Fitting a minibinder to a Clostridium molybdopterin oxidoreductase

A phenylalanine projects from a helix of the target, a molybdopterin oxidoreductase from Clostridium, with lysines and an arginine nearby and a beta strand alongside. A 67-residue minibinder lays two helices across this site.

Target sequence: MESINLVCLACDRSCNLNISLDKNDITSVTGNACRKGISYAKKEYIVPSMTITTVITVLNGNSKIVPVKSEIVVPKSLIFKILSELRDLKVSAPIKSGDIIKENILNTGVNIIATSNVYLSK

Starting binder: NEYLRLFKKNLKFYVKMKDEMSKKNRKVVIKSIKRHYKYLLDIFRDDKKLRKEAKRLYKEAMKKLKQ

A model of the two together, with the target as the first chain:
Amino acid sequence: MESINLVCLACDRSCNLNISLDKNDITSVTGNACRKGISYAKKEYIVPSMTITTVITVLNGNSKIVPVKSEIVVPKSLIFKILSELRDLKVSAPIKSGDIIKENILNTGVNIIATSNVYLSK
Amino acid sequence: NEYLRLFKKNLKFYVKMKDEMSKKNRKVVIKSIKRHYKYLLDIFRDDKKLRKEAKRLYKEAMKKLKQ
């Protein structure tokens, strides 16, 4: 178990935050006087992040799947939860490359976009 | 373990959709699985049992996806 200390600058209280880590994942944030301290700790500590690439089920398309990616990196700790959400998602053709398939995935502020076209099946 | 359960479910999804993927899409998926697997091994770095099970699931899925 690893920990680091930061001074919270989210407000004028200057709380001394303790961030607990387990294998590069933040397990707890303590020492905050308000919920803004938790958000600050996560932003100030460089969160290990990666992009997501996967496929989504397509309904009524000339392909049963469409490849997608996240527009920017997301926290690594959320990867499997994001993949689980996307695995259950079904979208209808037509789809154009660049279309937003899921907006603000898991409240990360990150969109999931299509990387190929899928046309209507006839 | 929740990470392992979710990894397994995602692998099952990719295997199920194998025949719906173009050659290009399959390469993208395989690359993604390798990245997910590498991260999972780091999560489990101190747990030999979980690392062994993750490896078994990974190898089984990759065999199916490559054929």

The phenylalanine is target Phe80, and at the start binder Tyr3, Leu6, Phe7, His36, Tyr39 and Leu40 surround it. Binder Tyr14 and Ser32 form hydrogen bonds to the target strand at Thr54 and Thr53, respectively.

The structures, and the effect of each change, come from computer prediction rather than measurement. Each variant is made from and compared with the template, the best design so far.

Problem. Claim: the Asn10Glu variant is predicted to bind better than the template. Agree or disagree?

Solution. Disagree; it is about equal. In the binder's first helix, Glu10 keeps the asparagine's contact with target Leu83 and adds a salt bridge to target Arg87. Exposed charge pairs often gain little over being in water, which may apply here. The template stays.

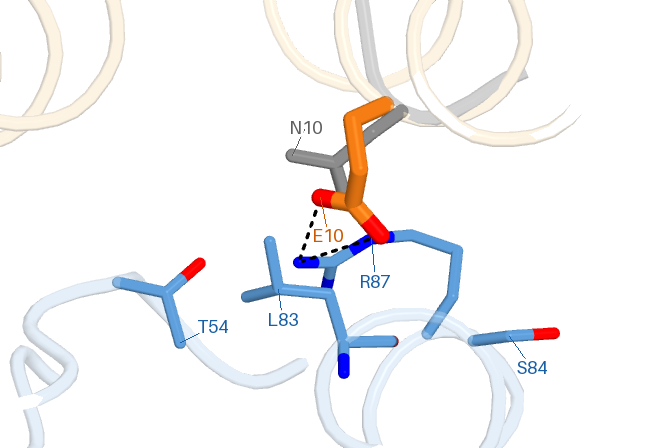
Asn10Glu, with the old side chain in gray, the new one in orange, and target Thr54, Leu83, Ser84 and Arg87 in blue. Dashes in these pictures mark polar contacts in a single prediction; the text follows the consensus of the predictions, so the two can differ.

Problem. Classify the predicted effect of Tyr3His on binding as increased, decreased or unchanged.

Solution. Essentially unchanged. Near the start of the first helix, either ring rests against target Phe80, so histidine seems an adequate stand-in.

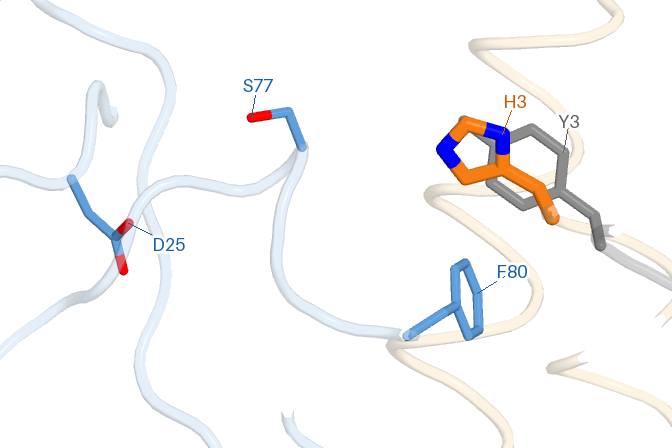
Tyr3His beside target Asp25, Ser77 and Phe80.

Problem. Is the Ser32Tyr variant expected to bind better than the template, worse or the same?

Solution. Worse. In the binder's second helix, Ser32 makes hydrogen bonds to target Thr53, including its backbone. Tyrosine instead lies across target Thr53, Thr54 and Val55. Even with new hydrogen bonds elsewhere, this bulk apparently cannot replace the small hydroxyl's close fit.

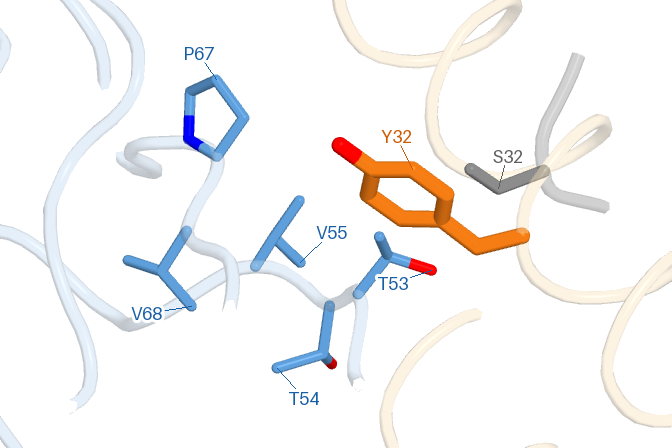
Ser32Tyr with target Thr53, Thr54, Val55 and Pro67.

Problem. Does the Asn10Ser variant show enhanced predicted affinity over the template?

Solution. No, diminished. Serine forms a hydrogen bond to target Arg87 but leaves target Leu83, and binder Val29 parts from target Val55. Asparagine and glutamate both reach Leu83, which suggests that length matters more than charge here.

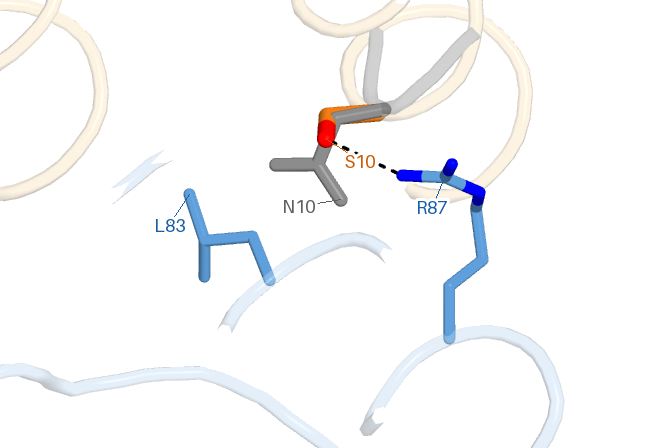
Asn10Ser with target Leu83 and Arg87.

Problem. Give a verdict on Phe7Leu: tighter, looser or the same modelled binding?

Solution. Looser. Binder Phe7 meets target Phe80 from the first helix, whereas leucine finds no lasting contact. Being hydrophobic is probably not enough without the ring's reach.

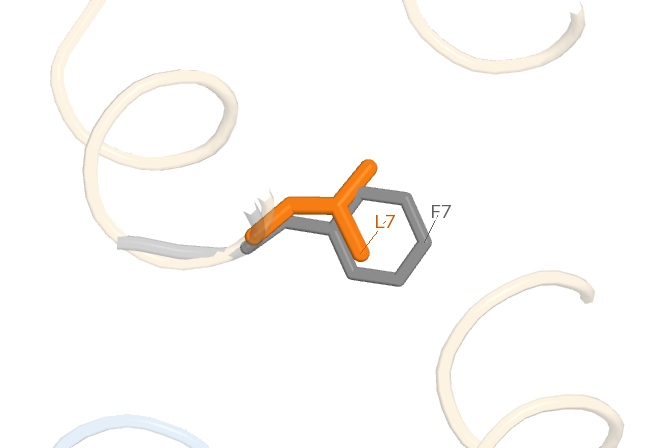
Phe7Leu, with the old binder laid onto the new pose and no target residue near enough to draw.

Problem. Claim: the Tyr14Ser variant is a better predicted binder than the template. Agree or disagree?

Solution. Disagree; it is about equal. This first-helix position gives up its hydrogen bond to target Thr54 and its packing against target Val55. New polar links may compensate, as binder Lys9 reaches target Ser84 and Asp88, and binder Asn10 reaches target Arg87.

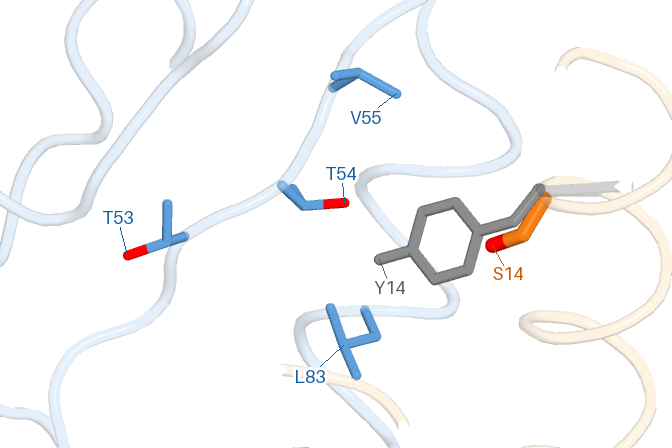
Tyr14Ser with target Thr53, Thr54, Val55 and Leu83.

Problem. Classify computed binding after Arg45Tyr as increased, decreased or unchanged.

Solution. About unchanged. Neither residue holds on to the target from this binder loop, so trading a charge for a ring likely has little to act on.

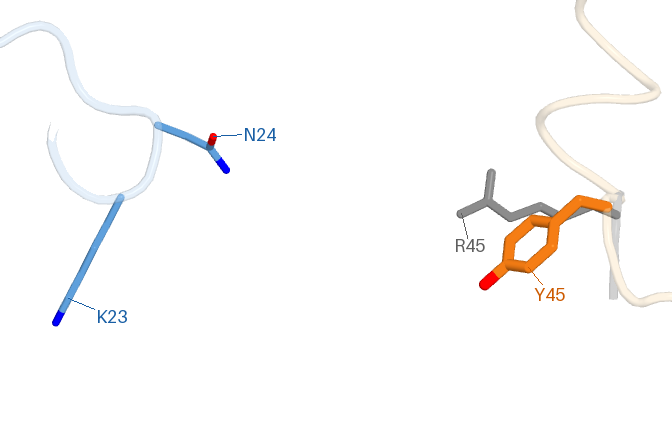
Arg45Tyr with target Lys23 and Asn24.

Problem. Is the Tyr39Asn variant better, worse or the same in predicted binding?

Solution. Worse. From the second helix, binder Tyr39 presses against target Lys76 and Phe80 and forms a hydrogen bond to the Lys76 backbone. Asparagine retains only the Lys76 packing and seems too short to span both residues.

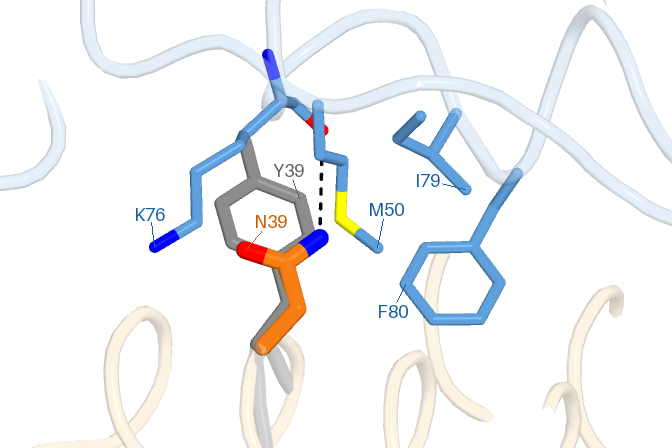
Tyr39Asn with target Met50, Lys76, Ile79 and Phe80, the old binder laid onto the new pose.

Problem. Does Leu6Met enhance modelled affinity over the template?

Solution. No, it is comparable. Both side chains touch target Phe80 from the first helix, and their similar size and greasiness plausibly make them interchangeable.

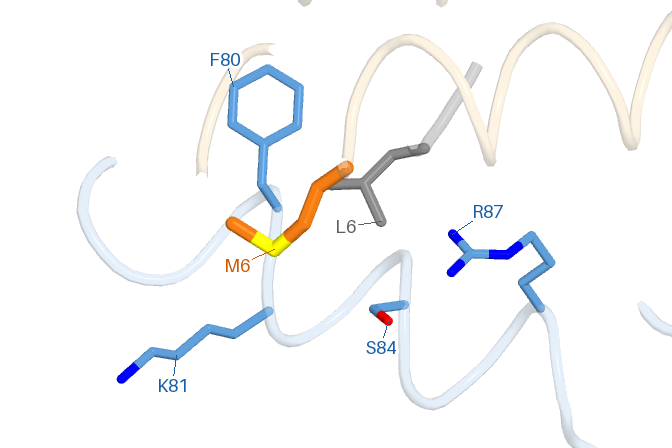
Leu6Met with target Phe80, Lys81, Ser84 and Arg87.

Problem. Give a verdict on Asp46His: is binding predicted to be tighter, looser or the same?

Solution. Much the same. Binder position 46 lies in a loop, where neither aspartate nor histidine settles against the target.

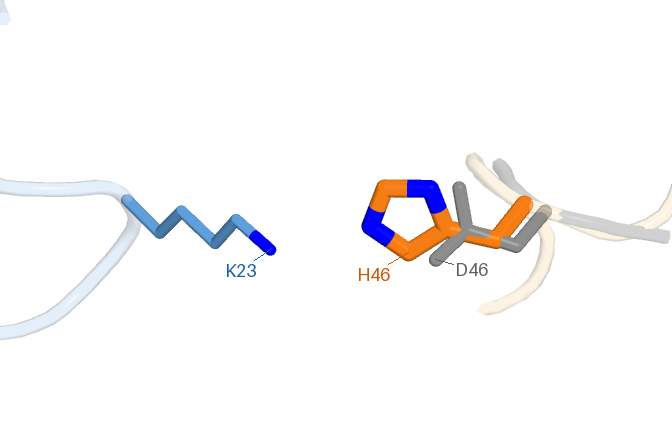
Asp46His with target Lys23.

Problem. Claim: the Asp46Asn variant beats the template in computed binding. Agree or disagree?

Solution. Disagree; they are about level. Asparagine keeps the shape, drops the charge and likewise has no regular target partner, so the charge appears dispensable.

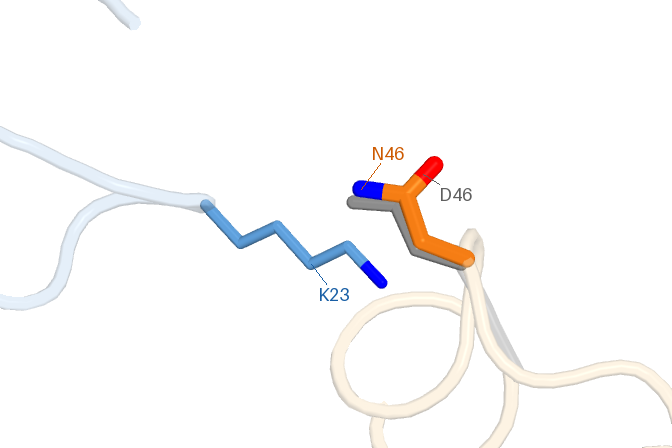
Asp46Asn with target Lys23.

Problem. Classify the expected effect of Arg35Lys on binding as increased, decreased or unchanged.

Solution. Roughly unchanged. On the second helix, lysine still leans on target Met50 but lacks arginine's hydrogen bond to the backbone of target Thr51. That bond may count for little, or a new contact between binder Val28 and target Thr53 may offset it.

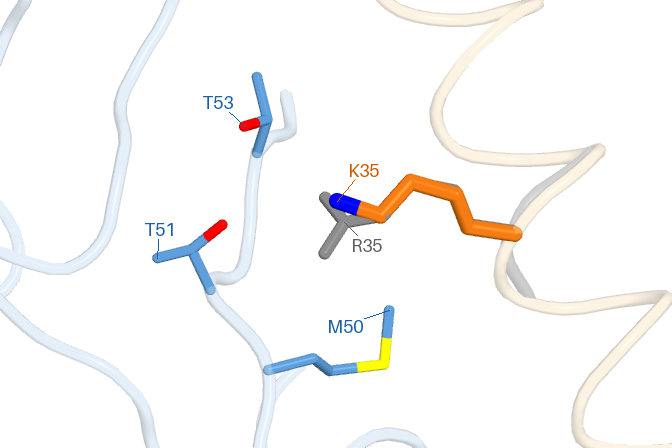
Arg35Lys with target Met50, Thr51 and Thr53.

Problem. Is the Tyr3Asp variant predicted to bind better than the template, worse or the same?

Solution. Better, and it becomes the template. Aspartate touches target Phe80 just as tyrosine and histidine do, so the contacts do not explain the gain. Its negative charge might stabilize the start of the binder helix or complement the positively charged target helix.

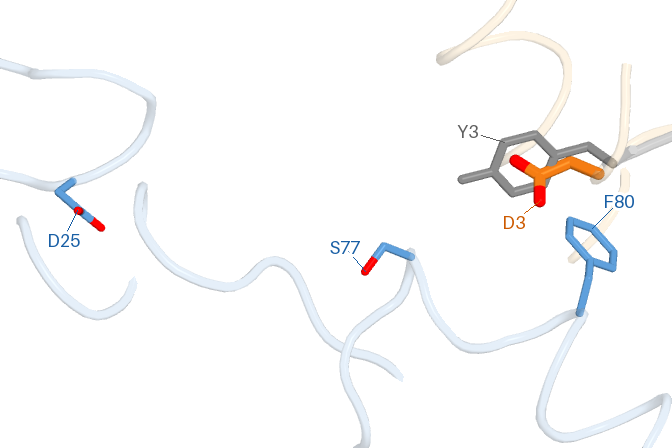
Tyr3Asp beside target Asp25, Ser77 and Phe80.

Problem. Does the His36Asn variant show enhanced predicted affinity over this new template?

Solution. No, comparable. Binder His36, on the second helix, meets target Phe80 and Leu83, while asparagine keeps only Phe80. The Leu83 contact seems expendable from this position.

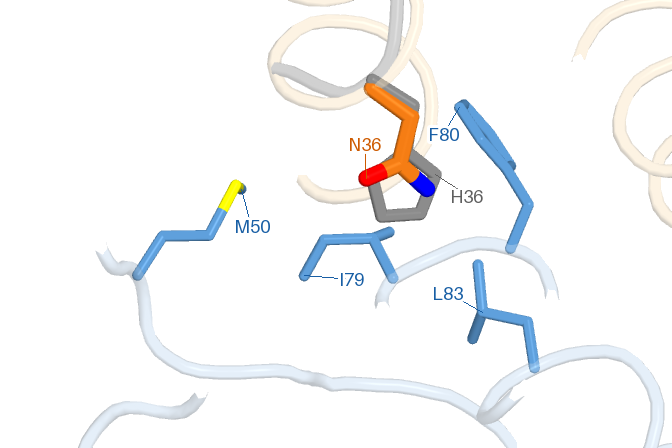
His36Asn with target Met50, Ile79, Phe80 and Leu83.

Problem. Give a verdict on Asn25Thr: tighter, looser or the same computed binding?

Solution. Tighter, and the change joins Tyr3Asp in the template. In the second helix, binder Asn25 sits against target Ile65 and Pro67, whereas threonine only grazes these and target Val55. Meanwhile binder Phe13 gains contact with target Val55, and binder Met17 with target Ile65. The benefit may be indirect, with threonine letting the first helix settle onto this hydrophobic patch.

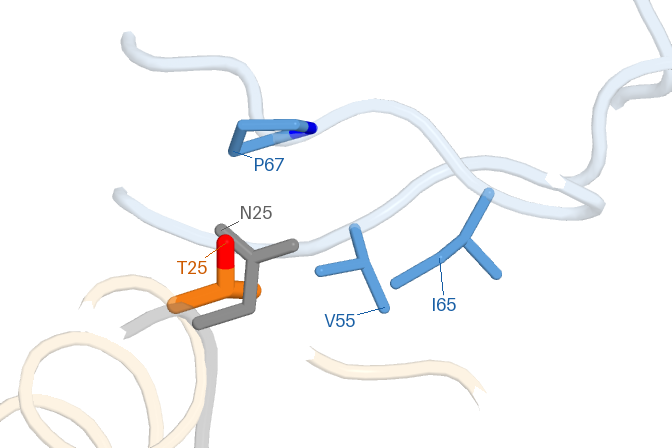
Asn25Thr with target Val55, Ile65 and Pro67.

Problem. Claim: the Ser32Asn variant is expected to bind better than the template. Agree or disagree?

Solution. Disagree; predicted binding is worse. Asparagine merely brushes target Thr53, losing serine's hydrogen bond to its backbone, and binder Arg35 loses its bond to target Thr51. As with tyrosine, a larger side chain seems unable to reproduce serine's geometry.

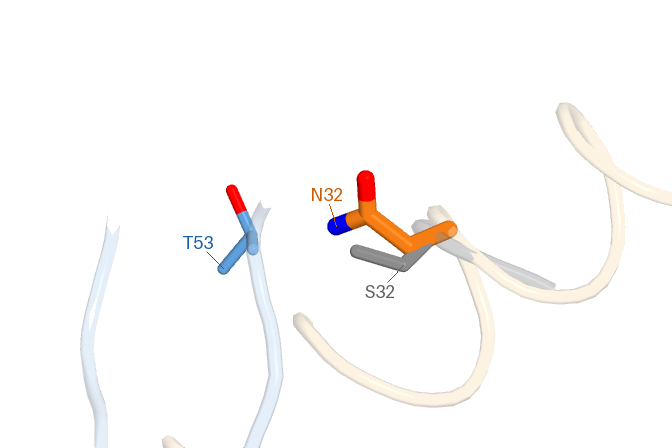
Ser32Asn with target Thr53.

Problem. Classify the predicted effect of Asp46Asn on the current template's binding as increased, decreased or unchanged.

Solution. About unchanged again. Neither loop residue engages the target, and although binder Arg35 slips off target Met50, there is no evident cost. The template stays.

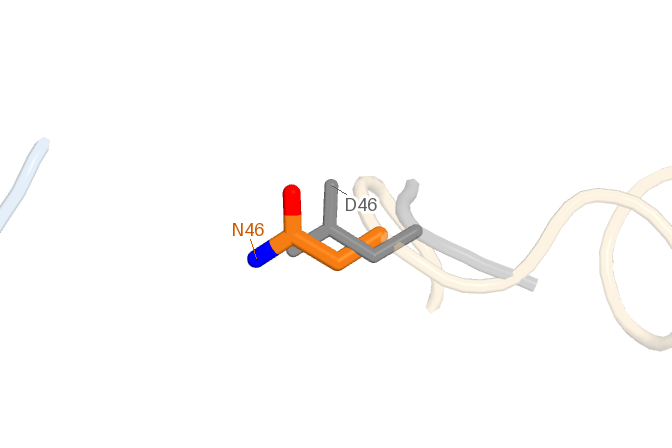
Asp46Asn, with no target residue near enough to draw.

The best design overall carries Tyr3Asp and Asn25Thr. It is predicted to bind far better than the starting design, and its interface is modelled with confidence.

Final binder: NEDLRLFKKNLKFYVKMKDEMSKKTRKVVIKSIKRHYKYLLDIFRDDKKLRKEAKRLYKEAMKKLKQ

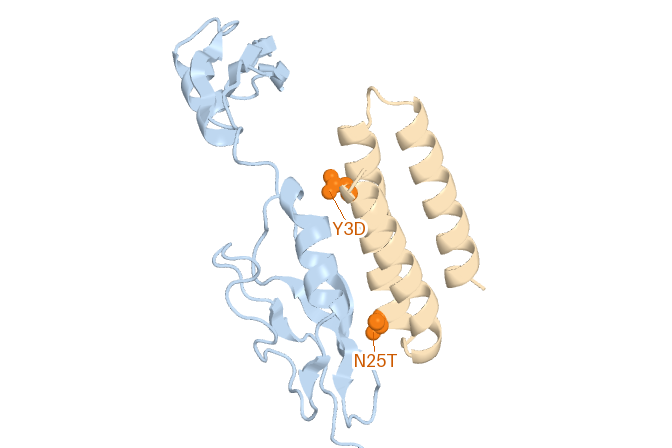
The whole final complex, with the target in pale blue, the binder in pale orange and the side chains from Tyr3Asp and Asn25Thr as orange spheres.

The predictions favor a binder that encloses target Phe80, with aromatic rings at binder positions 7 and 39, supported by Leu6, His36 and Leu40. Methionine serves about as well at 6, as does asparagine at 36, and aspartate is preferred to either ring tried at 3. Along the target strands, they favor a small serine at binder position 32, bonded to the backbone of target Thr53, and threonine at 25, with hydrophobic binder Phe13 and Met17 covering target Val55 and Ile65.

The changes tried at binder positions 14, 35, 45 and 46 make little predicted difference. Those to avoid are replacing the rings at 7 or 39 with smaller side chains, enlarging Ser32 and shortening Asn10 to serine.